# Tuning a nanobody against LpqH, swap by swap

The target is the mycobacterial lipoprotein LpqH: MVCSTNEGRFSIAVGDMLTGVIVGLEPDASAVHSAGLGTVDGVVLSFTEGAPGNNATATKTGNSYKISGTATGVDNAGQQVSKTFEVDATCP

The starting binder is a 116-residue nanobody: QVQLQESGGGLVQAGGSLRLSCVASGRGASMDFTVWFRQAPGKERKFVAAIDDRGTSYAESVKGRFTISRDNAKNTVHLQMNSLKPEDTAVYYCHSYDYYNVGDYWGKGTQVTVSS

In silico complex, binder last:
């Protein structure tokens, strides 16, 4: 996993390029702003703060984060699809 | 530092076409997972289309009319918008995840206005 700050925005990446998730959040875990899950079972999924059906929360204990929520996408039939996700990470 | 910039918006008559571009700049920048959203005044931001290495997704309201594509050599994502309708009028934003720099970035938006 990688924890990074770019232009004052804090991000956590877990996994690799094929299965990875990038989460944008507050460093104190007070809010989760984004999560990119990519293509999962043929559907491109993301969590975007404020989007319908999208939610996420995080907690921080020391340098460890637990992030969970629901991301959405649209399938080939045009129907919204939801998927829950969990990310556990420890930042150096 | 990574920056995203949208371009290609403008005023067009219904039935017309526009091609939007979203370009990432900055050393080592990438556009690994990109989503186009749109927002009309006083409305919430809505999903339009998304692309990553393995797939694309489209909102039902644009499917068959819009095409998202990625040009990795130019670090650019395009949204080809055909058969435009007045209800497509909005500010269009690109949002992209960069796996190399580990982050996600928003563009400033580009206005699309479709007149009847």

The site is mostly β-strand, edged by loops. The nanobody's CDR3 loop reaches across target N6, I22 and S34 to G36, while CDR1 and CDR2 sit near target G38, T39 and V44. Numbering is sequential along each chain, not by antibody convention.

Every structure and outcome here is computed, by comparing predicted interfaces, and none is measured. Each trial alters the best nanobody so far, called the working design.

## 1. F33→L

In CDR1, F33 lies against target G36, G38, V44, L45 and S46. Does F33→L enhance binding?

Yes, predicted binding is greatly enhanced, and the swap is kept. Leucine retains target G36 and V44, while binder Y100 gains contact with target M17. A smaller hydrophobic side chain may let the nanobody settle better against these strands.

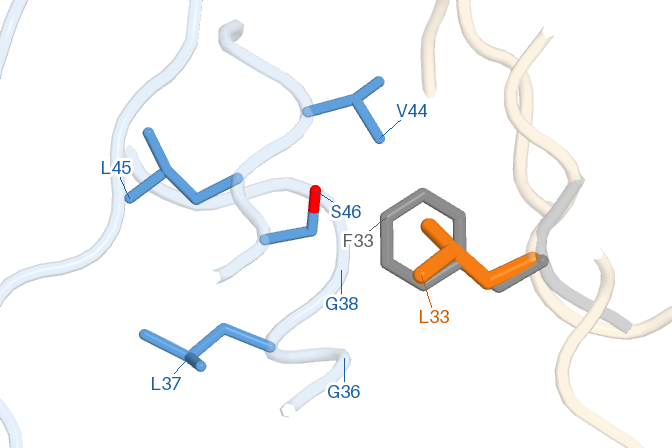
F33→L near target G36, G38 and V44, with the old side chain gray, the new one orange and target residues blue. Throughout, dashed lines are the polar contacts of just the one model drawn; only those that persist from model to model count as bonds in the text.

## 2. D104→S

D104 in CDR3 hydrogen-bonds to target S34. In which direction does D104→S push binding?

Sharply downward in the prediction, so aspartate stays. Serine keeps the S34 bond, but binder G55 loses its backbone bond to target T39, and binder Y100 leaves target M17. The local contacts don't explain so large a drop.

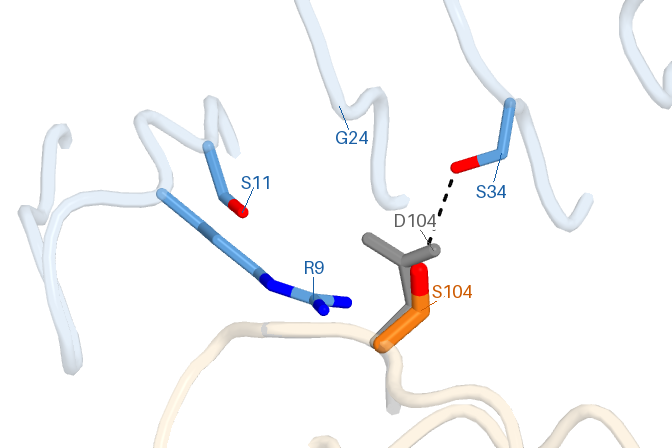
D104→S beside target R9, S11 and S34.

## 3. G55→A and Y58→H

In CDR2, the G55 backbone hydrogen-bonds to target T39, and Y58 grazes target V74. How does a variant with G55→A and Y58→H compare with the working design?

It is predicted to bind more tightly, and both swaps carry forward. A55 rests against T39 without the bond, while H58 brushes target V74 and G78. Binder D52 and S57 also rearrange their contacts. Alanine's methyl may improve the fit, but neither swap is tested alone.

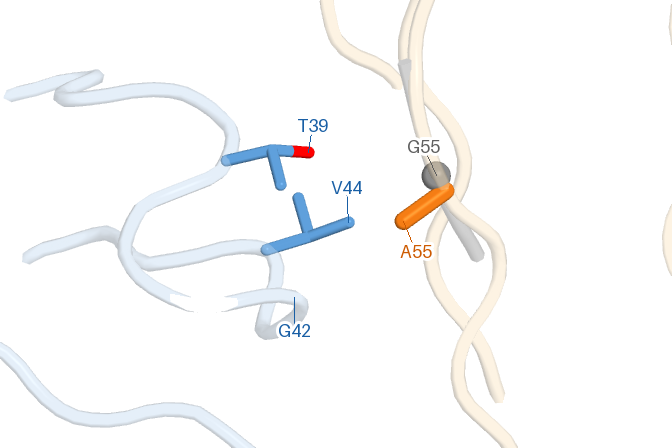
G55→A beside target T39, G42 and V44.

## 4. Y105→H

Y105 in CDR3 now only skims target N6. What is the verdict on Y105→H?

Neutral, as modelled, so the working design is unchanged. Histidine forms a hydrogen bond to target R9, which may merely replace bonds both groups could make with water.

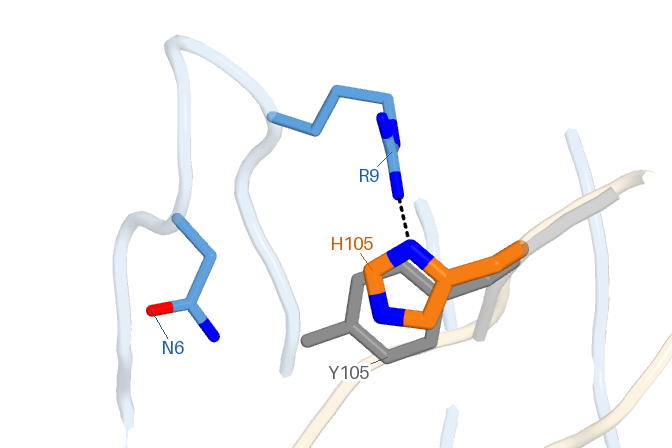
Y105→H with target N6 and R9.

## 5. S57→Y and H58→D

S57 in CDR2 touches target V74 and hydrogen-bonds to its backbone, while H58 lightly meets target V74 and G78. Is S57→Y with H58→D an upgrade?

No, it is a large predicted downgrade, and both are dropped. Tyrosine bonds to target T39 and spreads over G42 to V44, D75 and N76. However, binder L33 and D52 lose target V44, and binder F37 loses target T48. The ring may wedge existing contacts apart, though the new charge could also matter.

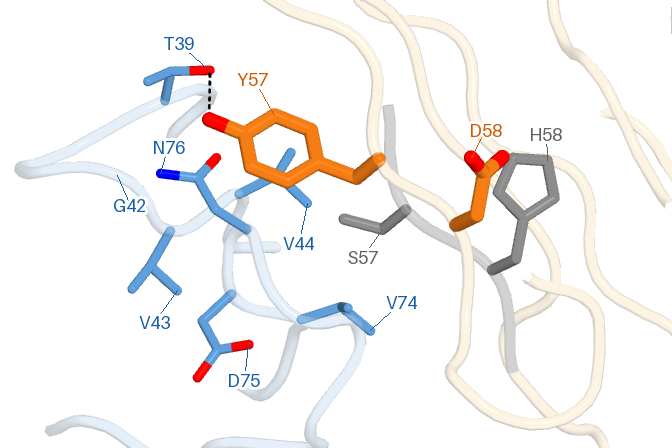
S57→Y and H58→D among target T39, V44, V74 and N76.

## 6. S30→R, Y99→W and Y105→R

S30 in CDR1 has no lasting target contact. In CDR3, Y99 lies on target M17 and I22 and bonds to the G20 backbone, while Y105 grazes target N6. Do S30→R, Y99→W and Y105→R enhance binding?

Yes, computed binding is enhanced, and all three join the working design. Tryptophan covers target A13, G15 to M17 and G20 to I22. The arginines make only glancing contact, R30 with target M17 and R105 with target N6 and E7. Binder V2 gains a backbone bond to target E7, and binder D32 and L33 reach target M17 and G38, respectively. The broad indole ring is a plausible contributor, but its share isn't isolated.

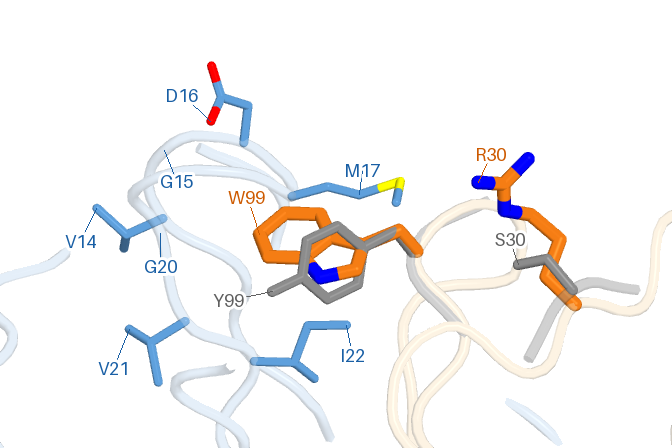
Y99→W and S30→R around target G15, M17, G20 and I22.

## 7. G103→A

G103 in CDR3 sits just within reach of target S11 and I22. Which way does G103→A move binding?

Downward, by prediction, so glycine stays. Alanine brushes target N6 and S11, and binder V102 gains contact with S11. The loop may need glycine's small size or backbone freedom.

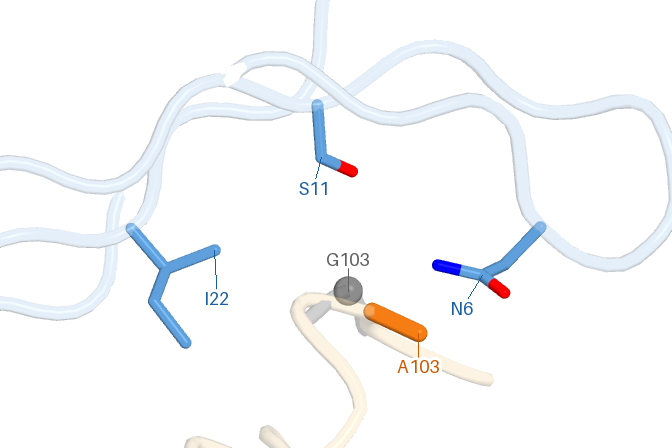
G103→A near target N6, S11 and I22.

## 8. Y97→Q

Y97 in CDR3 lies across target I22, S34, A35 and G36, hydrogen-bonding to the backbone of A35 and G36. How does the Y97→Q variant bind?

Far more weakly than the working design, the prediction says, and it is discarded. Glutamine bonds to the backbone of target I22 and G36 but stays snug only against I22. Hydrogen bonds alone apparently cannot replace a flat ring covering small strand residues.

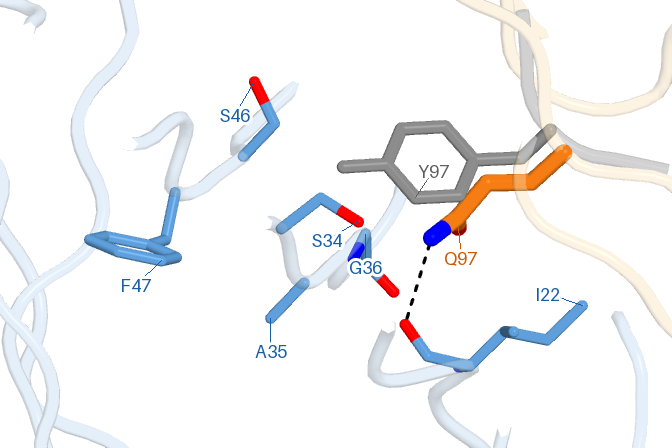
Y97→Q against target I22, S34, A35 and G36.

## 9. R30→Y and R54→M

Binder R30 grazes target M17. R54 in CDR2 leans on target L18 and T39 and bonds to the L18 backbone. What is the verdict on R30→Y with R54→M?

Strongly detrimental in the model, so neither is kept. Y30 finds no stable partner, and M54 keeps its neighbours but lacks the hydrogen bond. Binder V2 also loses its bond to target E7. Removing arginine's charged, hydrogen-bonding tip could matter at either position.

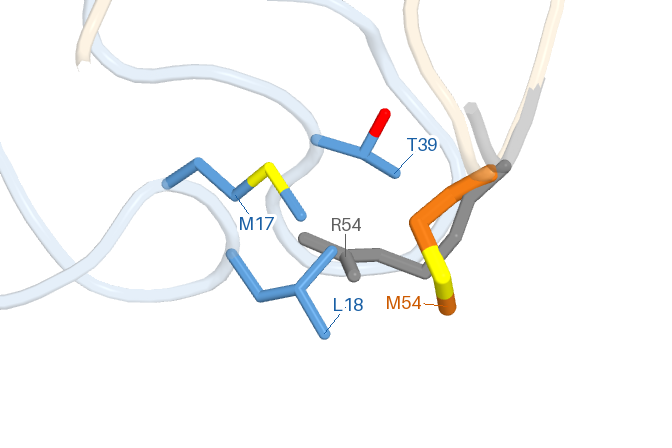
R54→M beside target M17, L18 and T39.

## 10. R30→K, D53→V and Y97→F

Binder R30 and CDR2's D53 both skim target M17, while Y97 bonds to the target backbone at A35 and G36. Are R30→K, D53→V and Y97→F an upgrade?

No, they are a predicted downgrade and are set aside. K30 loses contact, V53 settles against M17, and F97 keeps the ring contacts without the hydrogen bonds. The missing hydroxyl is a reasonable suspect, though binder R105 also moves near the like-charged target R9.

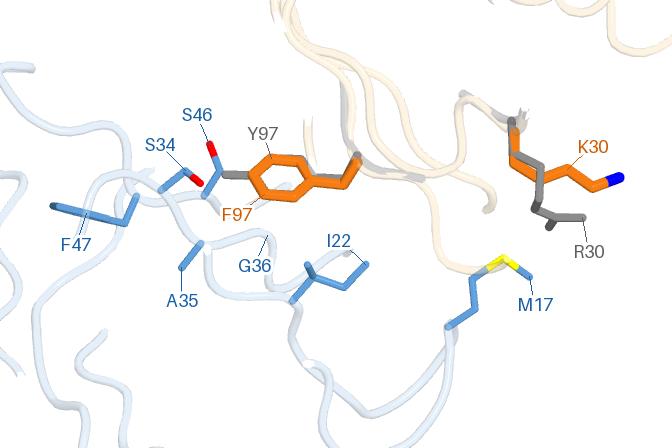
Y97→F and R30→K with target M17, I22, A35 and G36.

## 11. Y97→W and W99→F

Binder Y97 covers target I22 and S34 to G36, and W99 spans the patch around target M17. Is binding enhanced by Y97→W with W99→F?

No, modelled binding is diminished, and the working design stands. W97 adds target S46 but loses the backbone bonds, while F99 retains only target M17 and I22. Both positions remain aromatic, which suggests that ring size or hydrogen bonding matters too.

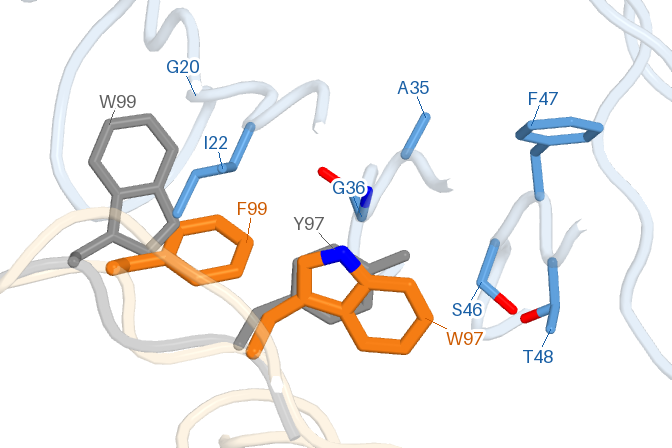
Y97→W and W99→F near target G20, I22, G36 and S46.

## 12. L33→G, Y97→F and V102→I

Binder L33 meets target G36, G38 and V44, and Y97 bonds to target A35 and G36. V102 in CDR3 touches target V2 and bonds through its backbone to target N6. Where do L33→G, Y97→F and V102→I push binding?

Downward, as computed, so none is adopted. Isoleucine adds target A13, but G33 has no lasting contact and F97 lacks the hydroxyl's bonds. Those losses probably outweigh any gain.

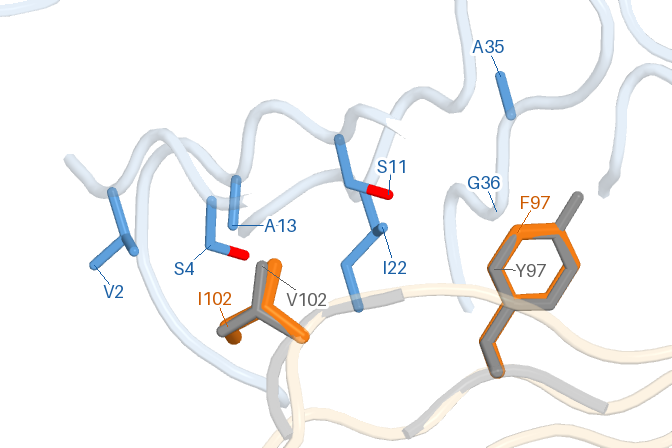
Y97→F and V102→I with target V2, A13, I22 and G36.

## 13. W99→I and V102→L

Binder W99 blankets the loop around target M17, and V102 holds target V2 and N6. How does the variant with W99→I and V102→L compare?

It is expected to bind much more weakly than the working design, which stays. I99 reaches only target M17 and I22. L102 touches target V2 and S4 but loses the backbone bond to N6. CDR3 seems to loosen in both places.

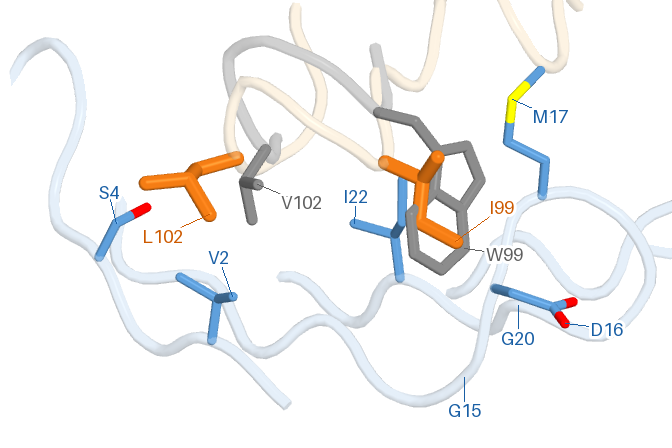
W99→I and V102→L with target V2, S4, M17 and I22.

## 14. L33→F and D52→N

Binder L33 rests on target G36, G38 and V44. D52 in CDR2 hydrogen-bonds to both the backbone and side chain of target T39. What is the verdict on L33→F with D52→N?

Detrimental to predicted binding, and both are dropped. Phenylalanine regains target L45 and S46, N52 keeps only the side-chain bond, and binder A55 leaves T39. The result fits trial 1's preference for leucine, though a poorer hold on T39 may contribute.

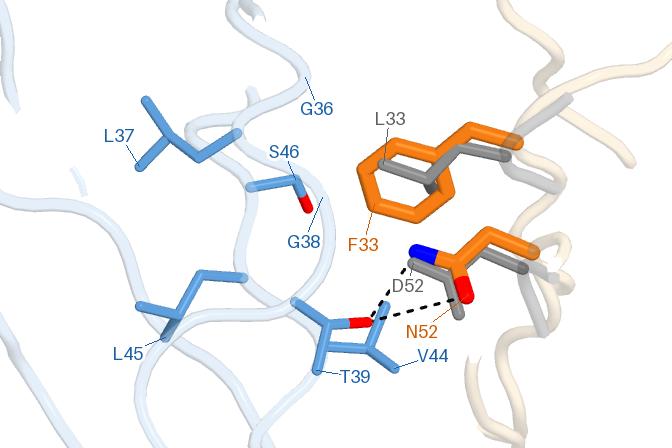
L33→F and D52→N near target G36, T39, V44 and S46.

## 15. D32→L and R54→K

D32 in CDR1 touches target M17, and binder R54 lies along target L18 and T39. Is D32→L with R54→K an upgrade?

No, the model makes it a downgrade, so neither stays. L32 still meets M17. Lysine keeps T39 and the L18 backbone bond but no longer nestles against L18. Binder V2 and N101 lose backbone bonds to target E7 and N6, respectively, so the cost may be spread across the interface.

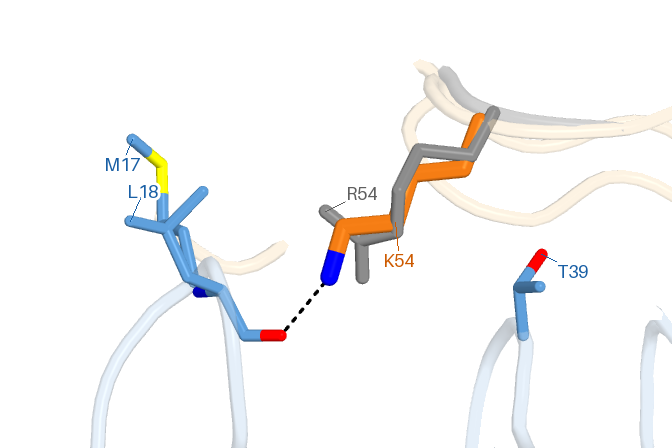
R54→K beside target M17, L18 and T39.

## 16. R54→M and V102→S

Binder R54 bonds to the backbone of target L18, and V102 makes hydrophobic contact with target V2. Do R54→M and V102→S enhance binding?

No, predicted binding is greatly diminished, and the pair is rejected. The variant cannot be placed reliably on the target, so its contacts are unknown and offer no explanation.

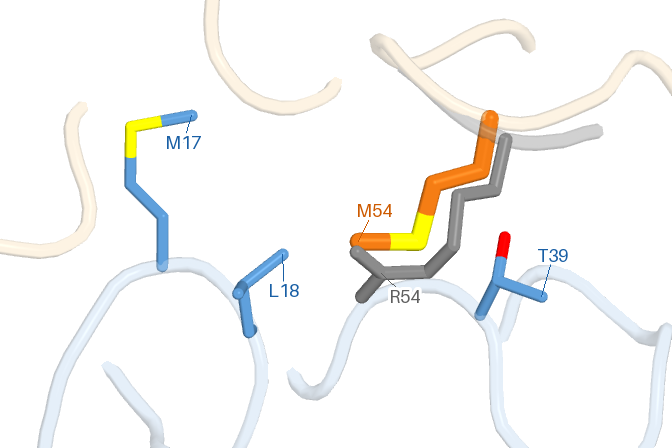
R54→M near target M17, L18 and T39, with the variant laid onto the earlier design's pose.

## 17. D104→S

Binder D104 still bonds to target S34, and now also holds target R9 through a salt bridge and a backbone hydrogen bond. In which direction does D104→S push binding here?

Nowhere much: predicted binding stays about level, and the working design keeps aspartate. Serine retains S34 and loses R9. The same swap was costly in trial 2, so its effect appears to depend on the surrounding sequence in a way the contacts don't explain.

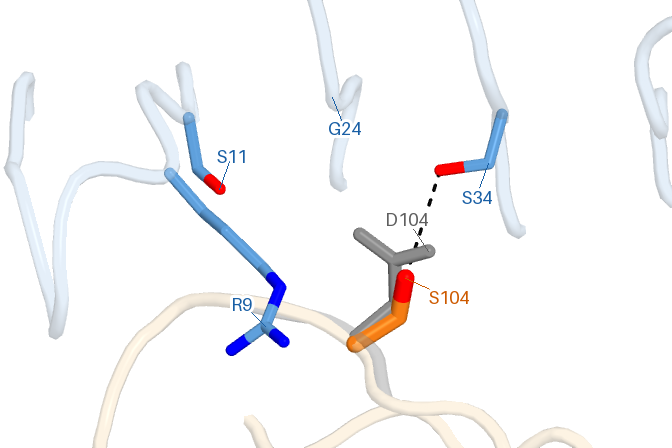
D104→S with target R9, S11, G24 and S34.

## 18. G103→R

Binder G103 lightly contacts target S11 and I22. How does the G103→R variant bind?

More weakly than the working design, by prediction, so glycine remains. Arginine leans on target N6, while binder V2 and D32 lose their links to target E7 and M17. As with alanine, a side chain here may disturb the loop's shape.

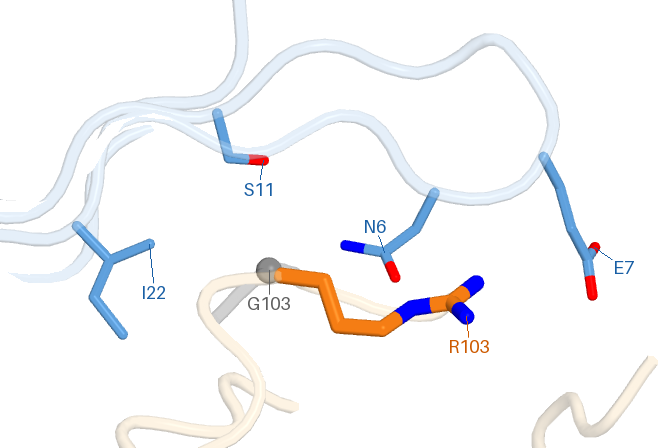
G103→R near target N6, E7, S11 and I22.

## What LpqH wants from a binder

The best design comes from trial 6 and is predicted to bind far better than the start, with a confidently modelled interface. It carries S30→R, F33→L, G55→A, Y58→H, Y99→W and Y105→R.

Its sequence is: QVQLQESGGGLVQAGGSLRLSCVASGRGARMDLTVWFRQAPGKERKFVAAIDDRATSHAESVKGRFTISRDNAKNTVHLQMNSLKPEDTAVYYCHSYDWYNVGDRWGKGTQVTVSS

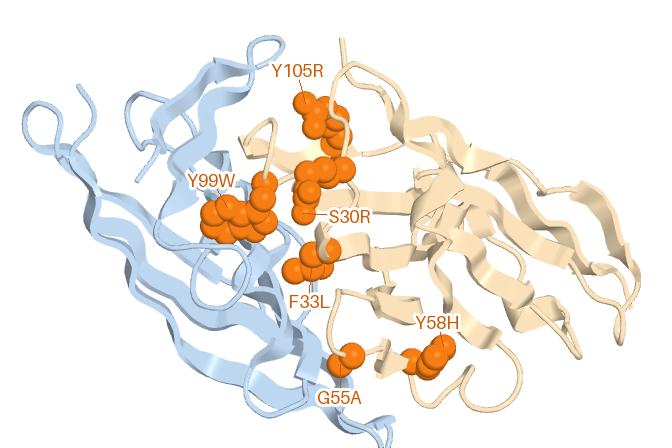
The final complex, with the target pale blue, the binder pale orange and side chains that differ from the start as orange spheres.

In CDR3, the predictions favor tyrosine at 97, whose ring covers the target strands while its hydroxyl can bond to their backbone. They also favor glycine at 103. Tryptophan at 99, spread around target M17, and valine at 102, against target V2, look preferred too, although both were varied only alongside other swaps.

In CDR1, the clearest predicted gain is a medium-sized hydrophobic residue, leucine, at 33. In CDR2, combined swaps point toward aspartate at 52 for target T39, arginine at 54 for target L18, and small residues at 55 and 57. Binder position 105 appears tolerant, while the value of aspartate at 104 depends on context.

The predictions argue against adding a side chain at 103 or removing the ring at 97 and, less directly, against shrinking 99 or enlarging 57. They favor side chains that fit together over those that simply touch more of the target.